Researcher: The binder covers a mostly helical surface of a Lon N-terminal domain-containing protein from Nitrospirota, along with some neighboring strands and loops.

The target is: MQVQLDEERWEMEDSTSLHDALTRLSDLAHAKGRLITSLRVGNRTFTDRDLLPAVLYRPLGDVGMIVATSERMDAVILRGEEPATHYGAALRTEAETLVKRLRRGERRFRQIDDWLGRLADYIEWVELAKPLATSSLPPSPAEWIPELLKAREAEDTVRLADLLEYEVLSRLPSAQAEGTLVRDKCS

The starting minibinder is: MSKEKLKEYYKDLKFILLIIAFELAEYGTEEDYKKFTEIYHKIKKGTLTKEELIEAVEEAKEIKSKYIDDGIFDLAFGIFFNYVIKKLKED

Predicted complex (target, then binder):
């Protein structure tokens, strides 16, 4: 049975399962730093919902020719910029609230710890994307993480509020950069 | 799978899990987001056994499958999860 990945073609035995064929095609894509992003099996264009065990274990002789295409992993990473920007904008809005609470003398640090965990996840994305981006991304707040953790460990609410307000907020995306979409998470 | 082969998939797996987590933060339930980010942090820590890693990737795939997104992330991530699971089981 003929199988194709991008512009390369092979013959695989008709007894080869679709799952084994996709694994071999995935090996080839991964070796080139690419991810399979489209799949046609016989006359059908596949979605994730078509990847059922009952289909995956069928031999190629039953399902037909395979045509897969791939994209560079770098390009796939950059497609994550929109959800990452939305996540960062939510972090900025929440940080503004945390600053107000800290300035009022609130010392319940659970919300700050949850927020810091989410900030770390955002920073990890930004650091992965930074060397690949051709556009000007906001400066990463990563350089301030050690000072934030030090202030948190000391329970220094004044320093936490100062770091958030004057150093971190400007390094998080604004919701207005993506249009005026205000998400209400209370419902 | 050898540690070198696991390292080859680790960066891509981490990235894919982060994208899904950000989508879940915006469009998912709080429960699914929290479960998914716990899976991500376990995988990131790198202390899971092979069997635990297989289970973690299967659980992540199951949570992701609850949510319809655009065609490229839907299929691509599904193929990648199946690929990682199969490579881990072959080792």
């Amino acid at each position: 049975m003929q199988v194709q990945l991008d512009e390369e073609r092979w013959e695989m035995e008709d007894s080869t399962s679709l799952h084994d064929a996709l694994t071999r095609l995935s090996d080839l894509a991964h070796a080139k730093g690419r991810l399979i992003t489209s799949l046609r099996v016989g006359n059908r264009t596949f979605t994730d919902r078509d990847l059922l065990p009952a289909v995956l274990y069928r031999p190629l002789g039953d399902v037909g020719m395979i045509v897969a295409t791939s994209e560079r992993m770098d390009a796939v990473i950059l497609r994550g910029e929109e959800p990452a920007t939305h996540y960062g904008a939510a972090l900025r809005t929440e940080a503004e609230t945390l600053v107000k609470r800290l300035r009022r003398g609130e010392r319940r640090f659970r919300q700050i710890d949850d927020w810091l965990g989410r900030l770390a996840d955002y920073i990890e994305w930004v650091e992965l994307a930074k060397p690949l981006a051709t556009s000007s991304l906001p400066p990463s707040p990563a350089e301030w993480i050690p000072e934030l953790l030090k202030a948190r460990e000391a329970e220094d609410t004044v320093r936490l509020a100062d770091l958030l307000e004057y150093e971190v907020l400007s390094r998080l995306p604004s919701a207005q950069a993506e249009g005026t979409l205000v998400r209400d998470k209370c419902s | 799978m050898s540690k070198e082969k696991l390292k080859e998939y680790y960066k891509d797996l981490k990235f894919i899990l982060l994208i899904i987590a950000f989508e879940l933060a915006e469009y998912g339930t709080e429960e699914d987001y929290k479960k998914f980010t716990e899976i991500y942090h376990k995988i990131k820590k790198g202390t899971l056994t092979k069997e635990e890693l297989i289970e973690a990737v299967e659980e992540a795939k199951e949570i992701k499958s609850k949510y319809i997104d655009d065609g490229i992330f839907d299929l691509a991530f599904g193929i990648f999860f199946n690929y990682v699971i199969k490579k881990l089981k072959e080792d």

How do they meet?

Modeller: Binder helices 1 and 2 lie against the target helices bearing Pro83 and Trp125, while binder helix 4 runs from target Asp48 past Thr37 to Asp27. All structures and outcomes here come from prediction, not from an assay.

Researcher: What does the first step, E8Y+F15D+Y33F+K87Y, do to the binder?

Modeller: Predicted binding is essentially unchanged, so the start remains the running best. Binder Phe15 fills a hydrophobic patch of target Met73, Val76, Ile77, Trp125 and Leu128, whereas aspartate keeps only Leu128. The other substitutions give up contact with target His30, a hydrogen bond to Tyr87 and a salt bridge to Asp27. Binder Tyr9 gains a hydrogen bond to that aspartate, perhaps compensating in part.

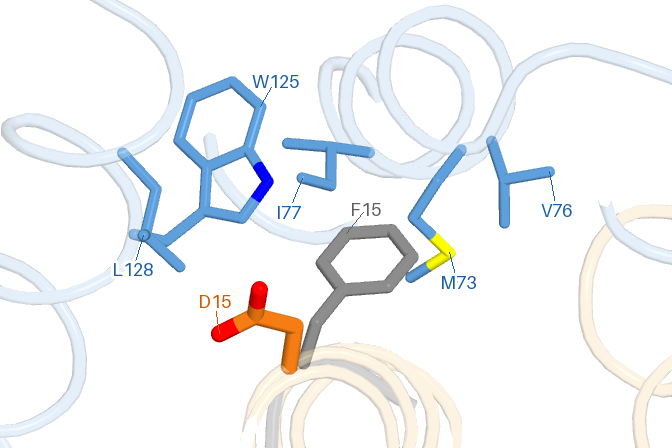
F15D by target Met73, Val76, Ile77, Trp125 and Leu128, with the old side chain gray, the new orange and target residues blue. Each close-up shows one of several predicted models, with close polar atoms joined by dashes; the text goes by what most predictions agree on, which may be fewer bonds.

Researcher: And L18A+A25P?

Modeller: It scores level with the start and is not kept. Alanine loses most of binder Leu18's contact with target Asp121, Glu124 and Trp125, while proline still meets target Tyr87. A new salt bridge from binder Lys44 to target Asp121 may offset the loss.

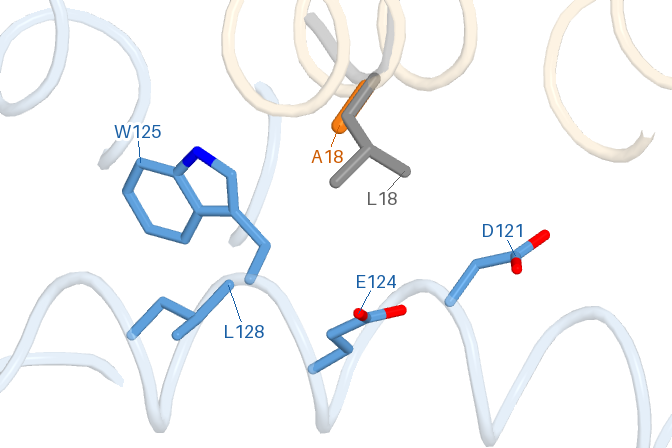
L18A by target Asp121, Glu124 and Trp125.

Researcher: What about E23K+I68K+D74E+Y83R?

Modeller: The calculation has no preference, so the start stays. Binder Arg83 replaces tyrosine's hydrogen bond to target Asp27 with a salt bridge, and binder Glu74 pairs with target Arg49. The lysines keep their predecessors' contacts. These charge pairs bring no net gain, possibly because water competes for them.

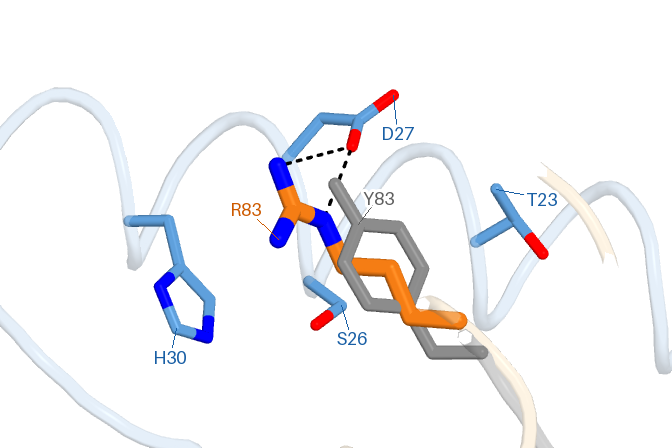
Y83R by target Thr23, Ser26, Asp27 and His30.

Researcher: How does D69S+G78M fare?

Modeller: It is computed to be favorable and becomes the running best. Binder Gly78 only grazes target Asp48 and Leu51, whereas methionine rests against Asp48 and should also suit helix 4 better. Binder loop position 69 has no steady contact either way. The added packing is a plausible cause, but neither substitution appears alone.

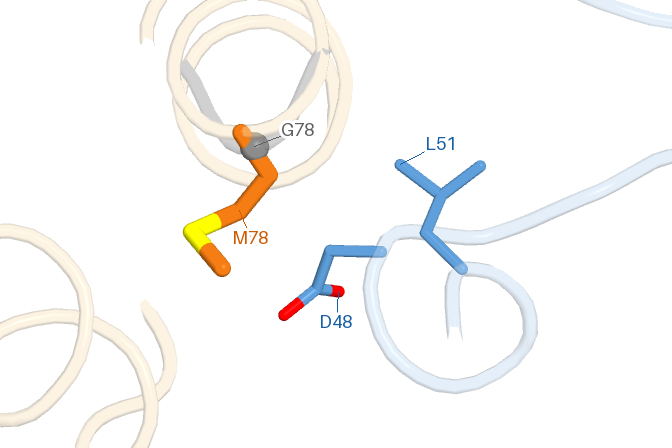
G78M by target Asp48 and Leu51.

Researcher: What happens with Y9H+D12V+L18P+Y40K?

Modeller: Predicted binding holds steady, and nothing carries forward. Binder Lys40 trades a hydrogen bond to target Glu124 for a salt bridge to Asp121. Binder Pro18 retains only target Trp125, binder Val12 still meets target Met73, and position 9 loses a faint contact. Proline usually strains a helix, yet no net cost shows.

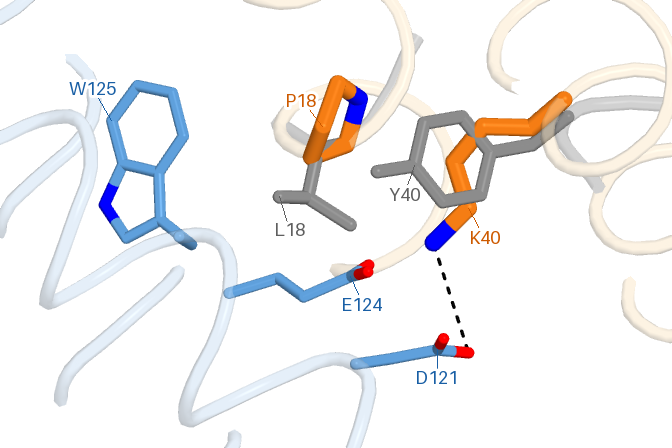
L18P+Y40K by target Asp121, Glu124 and Trp125.

Researcher: And Y33F+K44R?

Modeller: This scores alongside the running best, which stays. Binder Phe33 loses the hydrogen bond to target Tyr87 but still lies against Tyr87 and Arg118. Binder Arg44 pairs with target Asp121 as well as Glu124, with no net benefit.

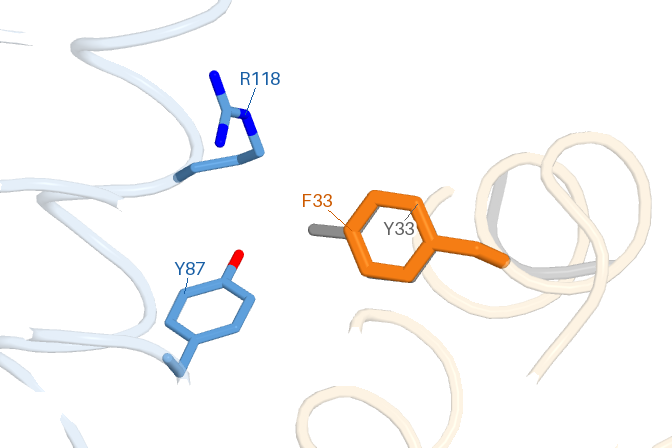
Y33F by target Tyr87 and Arg118.

Researcher: What does E26S+D74V+L75D+I79W do?

Modeller: Predicted binding is weaker, so it is dropped. Binder Leu75 nestles against target Ser38, Thr47 and Leu51, and aspartate abandons all of them. Binder Ser26 loses the hydrogen bond to target His86, and binder Val74 leaves target Asp48. The bulky binder Trp79 reaches target His19, Leu22, Leu51 and Leu56 without rescuing the design. A charge in leucine's place is one likely cost.

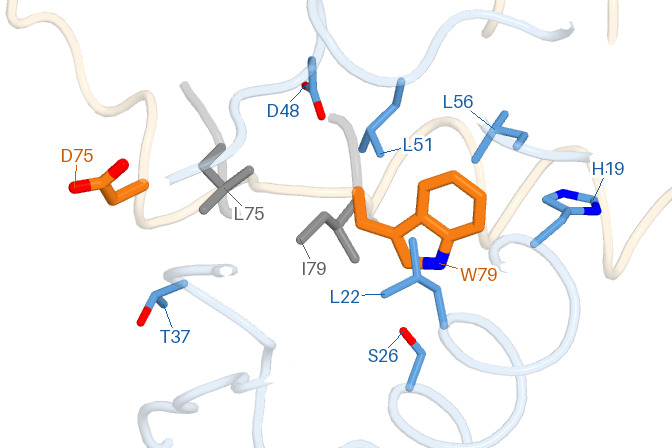
I79W+L75D by target His19, Leu22, Ser26, Thr37, Asp48, Leu51 and Leu56.

Researcher: And I19E+F22Y?

Modeller: The calculation disfavors the pair, and it is set aside. Binder Phe22 sits in a pocket of target Pro83, Ala84, Tyr87, Asp121, Tyr122 and Trp125. Tyrosine stays there and adds hydrogen bonds to the target backbone. Binder position 19 shifts from target Gly80 to Ile77 and Trp125, bringing a charge against nonpolar side chains. That may be the penalty, though the hydroxyl could contribute.

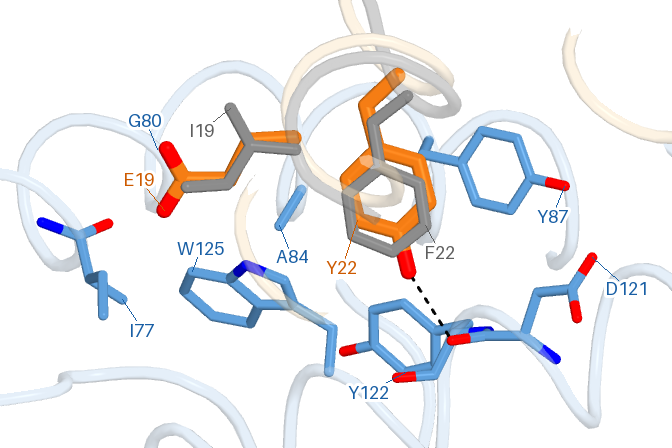
F22Y+I19E by target Ile77, Gly80, Ala84, Tyr87, Asp121, Tyr122 and Trp125.

Researcher: How about L18A+F22I+F73I+M78K?

Modeller: It scores below the running best and is discarded. Binder Ile22 no longer reaches target Asp121 or Tyr122, and binder Ala18 only brushes target Trp125. Binder Ile73 keeps target Arg79, while binder Lys78 hydrogen-bonds to the backbone of target Asp48. L18A was tolerated earlier, so shrinking neighbors 18 and 22 together may be the problem.

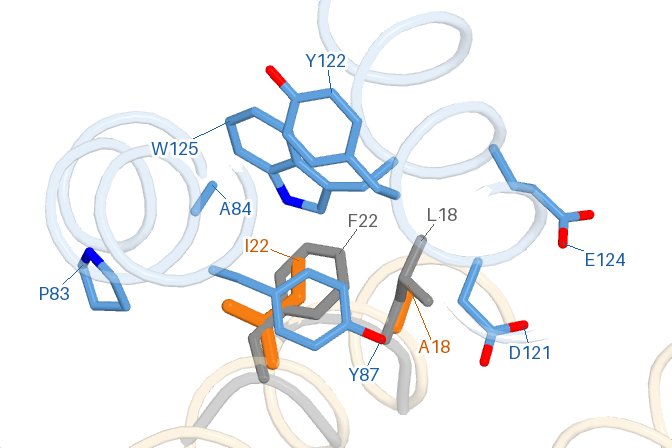
F22I+L18A by target Pro83, Ala84, Tyr87, Asp121, Tyr122, Glu124 and Trp125.

Researcher: What comes of F22N+E23R?

Modeller: Predicted binding is reduced, and the running best stays. Small, polar binder Asn22 keeps only target Pro83 and Tyr87, while binder Arg23 loosens its contact with target Pro83. Leaving the largely hydrophobic pocket underfilled is the likelier cause.

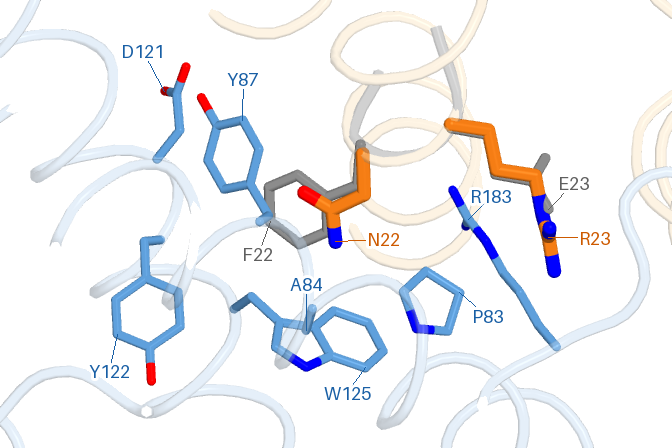
F22N+E23R by target Pro83, Ala84, Tyr87, Asp121, Tyr122 and Trp125.

Researcher: And F22L+E23D+E26K+K87N?

Modeller: The calculation rates it about equal, so it is not adopted. Binder Leu22 keeps target Pro83, Ala84, Tyr87 and Trp125, suggesting an aromatic ring is not essential. Isoleucine met the same residues, so contacts alone don't separate those steps. Binder Asp23 and Lys26 preserve the contacts with target Pro83 and His86. Binder Asn87 loses the salt bridge to target Asp27, but binder Lys5 picks it up.

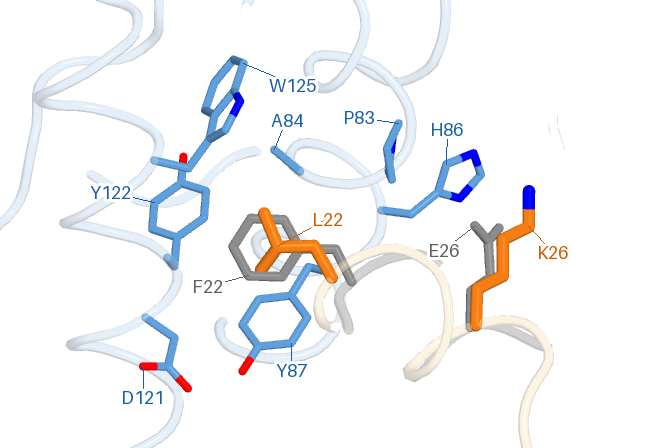
F22L+E26K by target Pro83, Ala84, His86, Tyr87 and Trp125.

Researcher: What about F15I+Y33F?

Modeller: Predicted binding is unchanged, and neither is kept. Binder Ile15 holds target Ile77 and Leu128 and adds Met73, so a branched side chain can cover this patch. Binder Phe33 again keeps the ring contacts without the hydrogen bond.

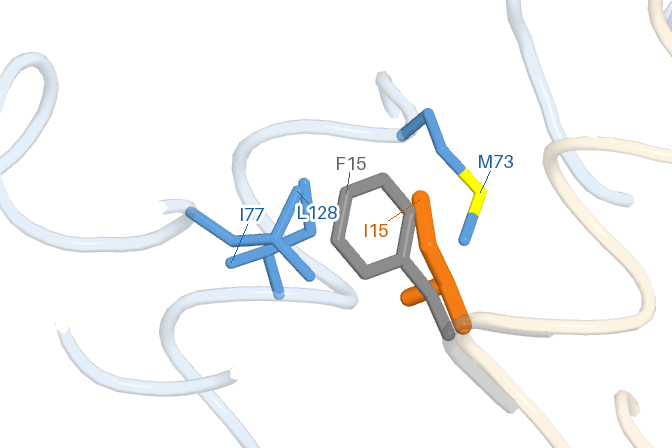
F15I by target Met73, Ile77 and Leu128.

Researcher: How does K35R+I43V+I72V+F73M compare?

Modeller: It scores above the running best and takes its place. Flexible binder Met73 reaches target Val76 as well as Arg79, while the smaller binder Val72 keeps target Thr37 and releases Arg79. Binder positions 35 and 43 have no steady target contact. Binder Lys5, Phe80 and Lys87 also gain contacts with target Asp27, His30 and Thr23, respectively. Helix 4 may seat better, but no single substitution can be credited.

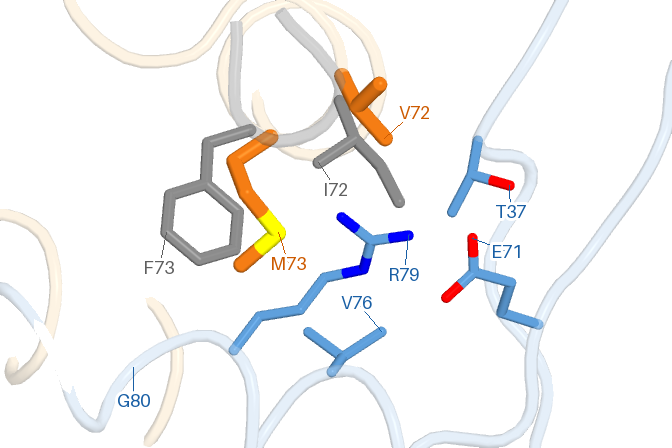
I72V+F73M by target Thr37, Val76 and Arg79.

Researcher: And F15Y+Y40E+L75D+K87R?

Modeller: This is computed to be unfavorable and is dropped. Binder Asp75 loses leucine's packing and sits near target Asp48, while binder Glu40 approaches target Asp121 and Glu124. Repulsion between like charges is plausible at both sites. Binder Tyr15 loses target Val76 and Trp125, whereas binder Arg87 keeps the salt bridge to target Asp27.

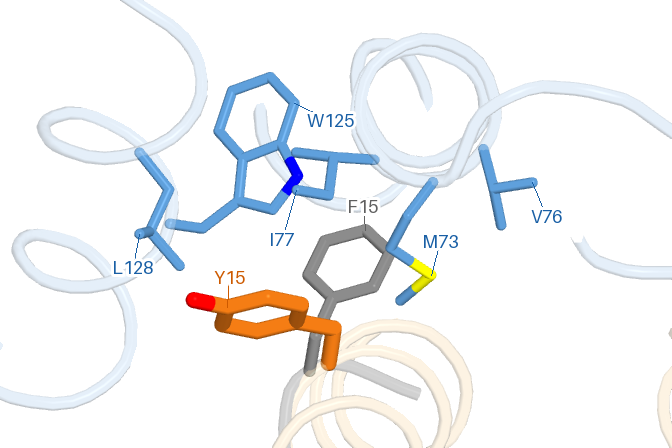
F15Y by target Met73, Val76, Ile77, Trp125 and Leu128.

Researcher: What does F15I+I16V do?

Modeller: It scores about the same and is left behind. Binder Ile15 retains just target Met73 and Ile77, and binder position 16 stays marginal beside target Leu35. Full coverage of the patch seems unnecessary.

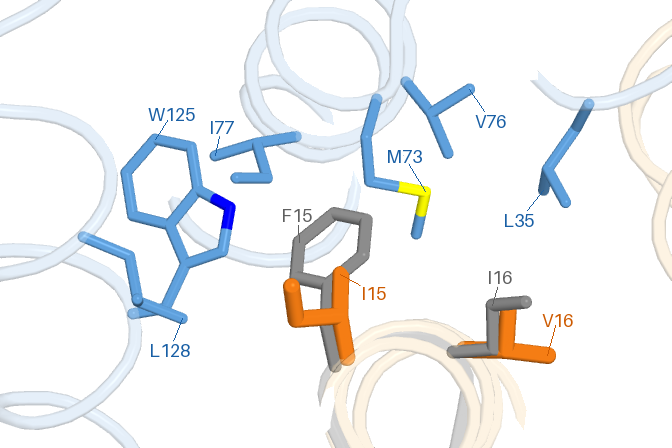
F15I+I16V by target Leu35, Met73, Val76, Ile77, Trp125 and Leu128.

Researcher: And Y9F+Y33F?

Modeller: Predicted binding is unaffected, so the running best stands. Binder Phe9 still lies against target His30, and binder Phe33 against target Tyr87 and Arg118. Both hydroxyls appear dispensable.

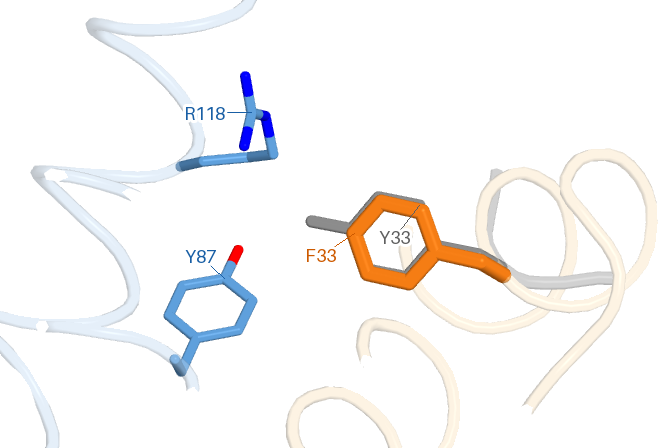
Y33F by target Tyr87 and Arg118.

Researcher: What about F15I+D70G?

Modeller: The calculation is indifferent, and the pair is not kept. Binder Ile15 again narrows its contact to target Met73 and Ile77, while binder Ile19 picks up target Val76. Binder loop position 70 has no steady contact as either residue.

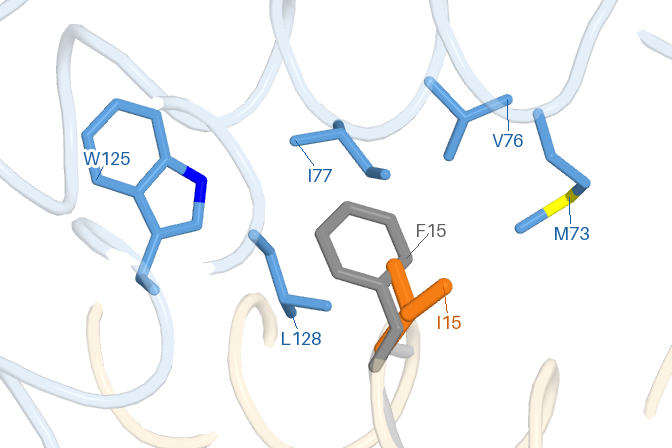
F15I by target Met73, Val76, Ile77, Trp125 and Leu128.

Researcher: And E23V+E26P+I68K+Y83L?

Modeller: It scores on a par with the running best, which stays. Binder Leu83 still covers target Thr23, Ser26 and Asp27, but loses His30 and the hydrogen bond to Asp27. Binder Pro26 likewise touches target His86 without a hydrogen bond, and positions 23 and 68 keep their contacts. Those hydrogen bonds seem to matter little.

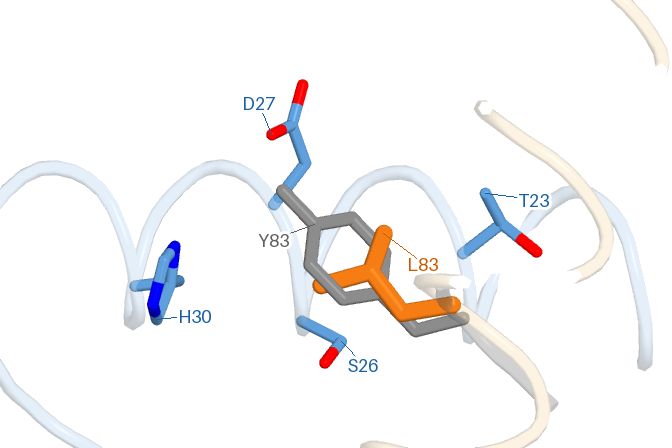
Y83L by target Thr23, Ser26, Asp27 and His30.

Researcher: Which design is best overall?

Modeller: The one carrying K35R+I43V+D69S+I72V+F73M+G78M, which has a confidently modelled interface and stronger predicted binding than the start.

Its sequence is: MSKEKLKEYYKDLKFILLIIAFELAEYGTEEDYKRFTEIYHKVKKGTLTKEELIEAVEEAKEIKSKYISDGVMDLAFMIFFNYVIKKLKED

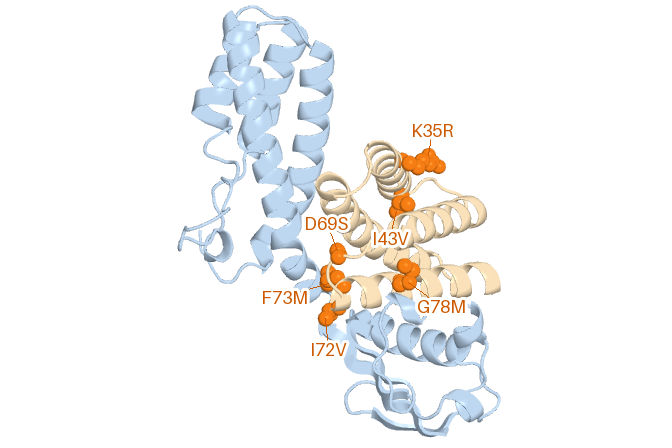
The final complex, target pale blue and binder pale orange, with side chains that differ from the start as orange spheres.

Researcher: What does this target want from a binder?

Modeller: The predictions favor nonpolar packing at two main sites, though substitutions come in groups and individual roles are inferred. On helix 1, binder position 22 wants a sizeable hydrophobe, phenylalanine or possibly leucine, between target Pro83, Tyr87 and Trp125, supported by Leu18 and Ile19. On helix 4, binder Leu75 belongs against target Leu51, with Val72, Met73 and Met78 nearby in the favored design.

Binder position 15 is forgiving, and a ring without a hydroxyl suffices at 9 and 33. Peripheral hydrogen bonds and salt bridges can often be exchanged with little predicted effect. The calculation disfavors designs with acidic residues at binder positions 19, 40 or 75, a small polar residue at 22, or smaller side chains at 18 and 22 together.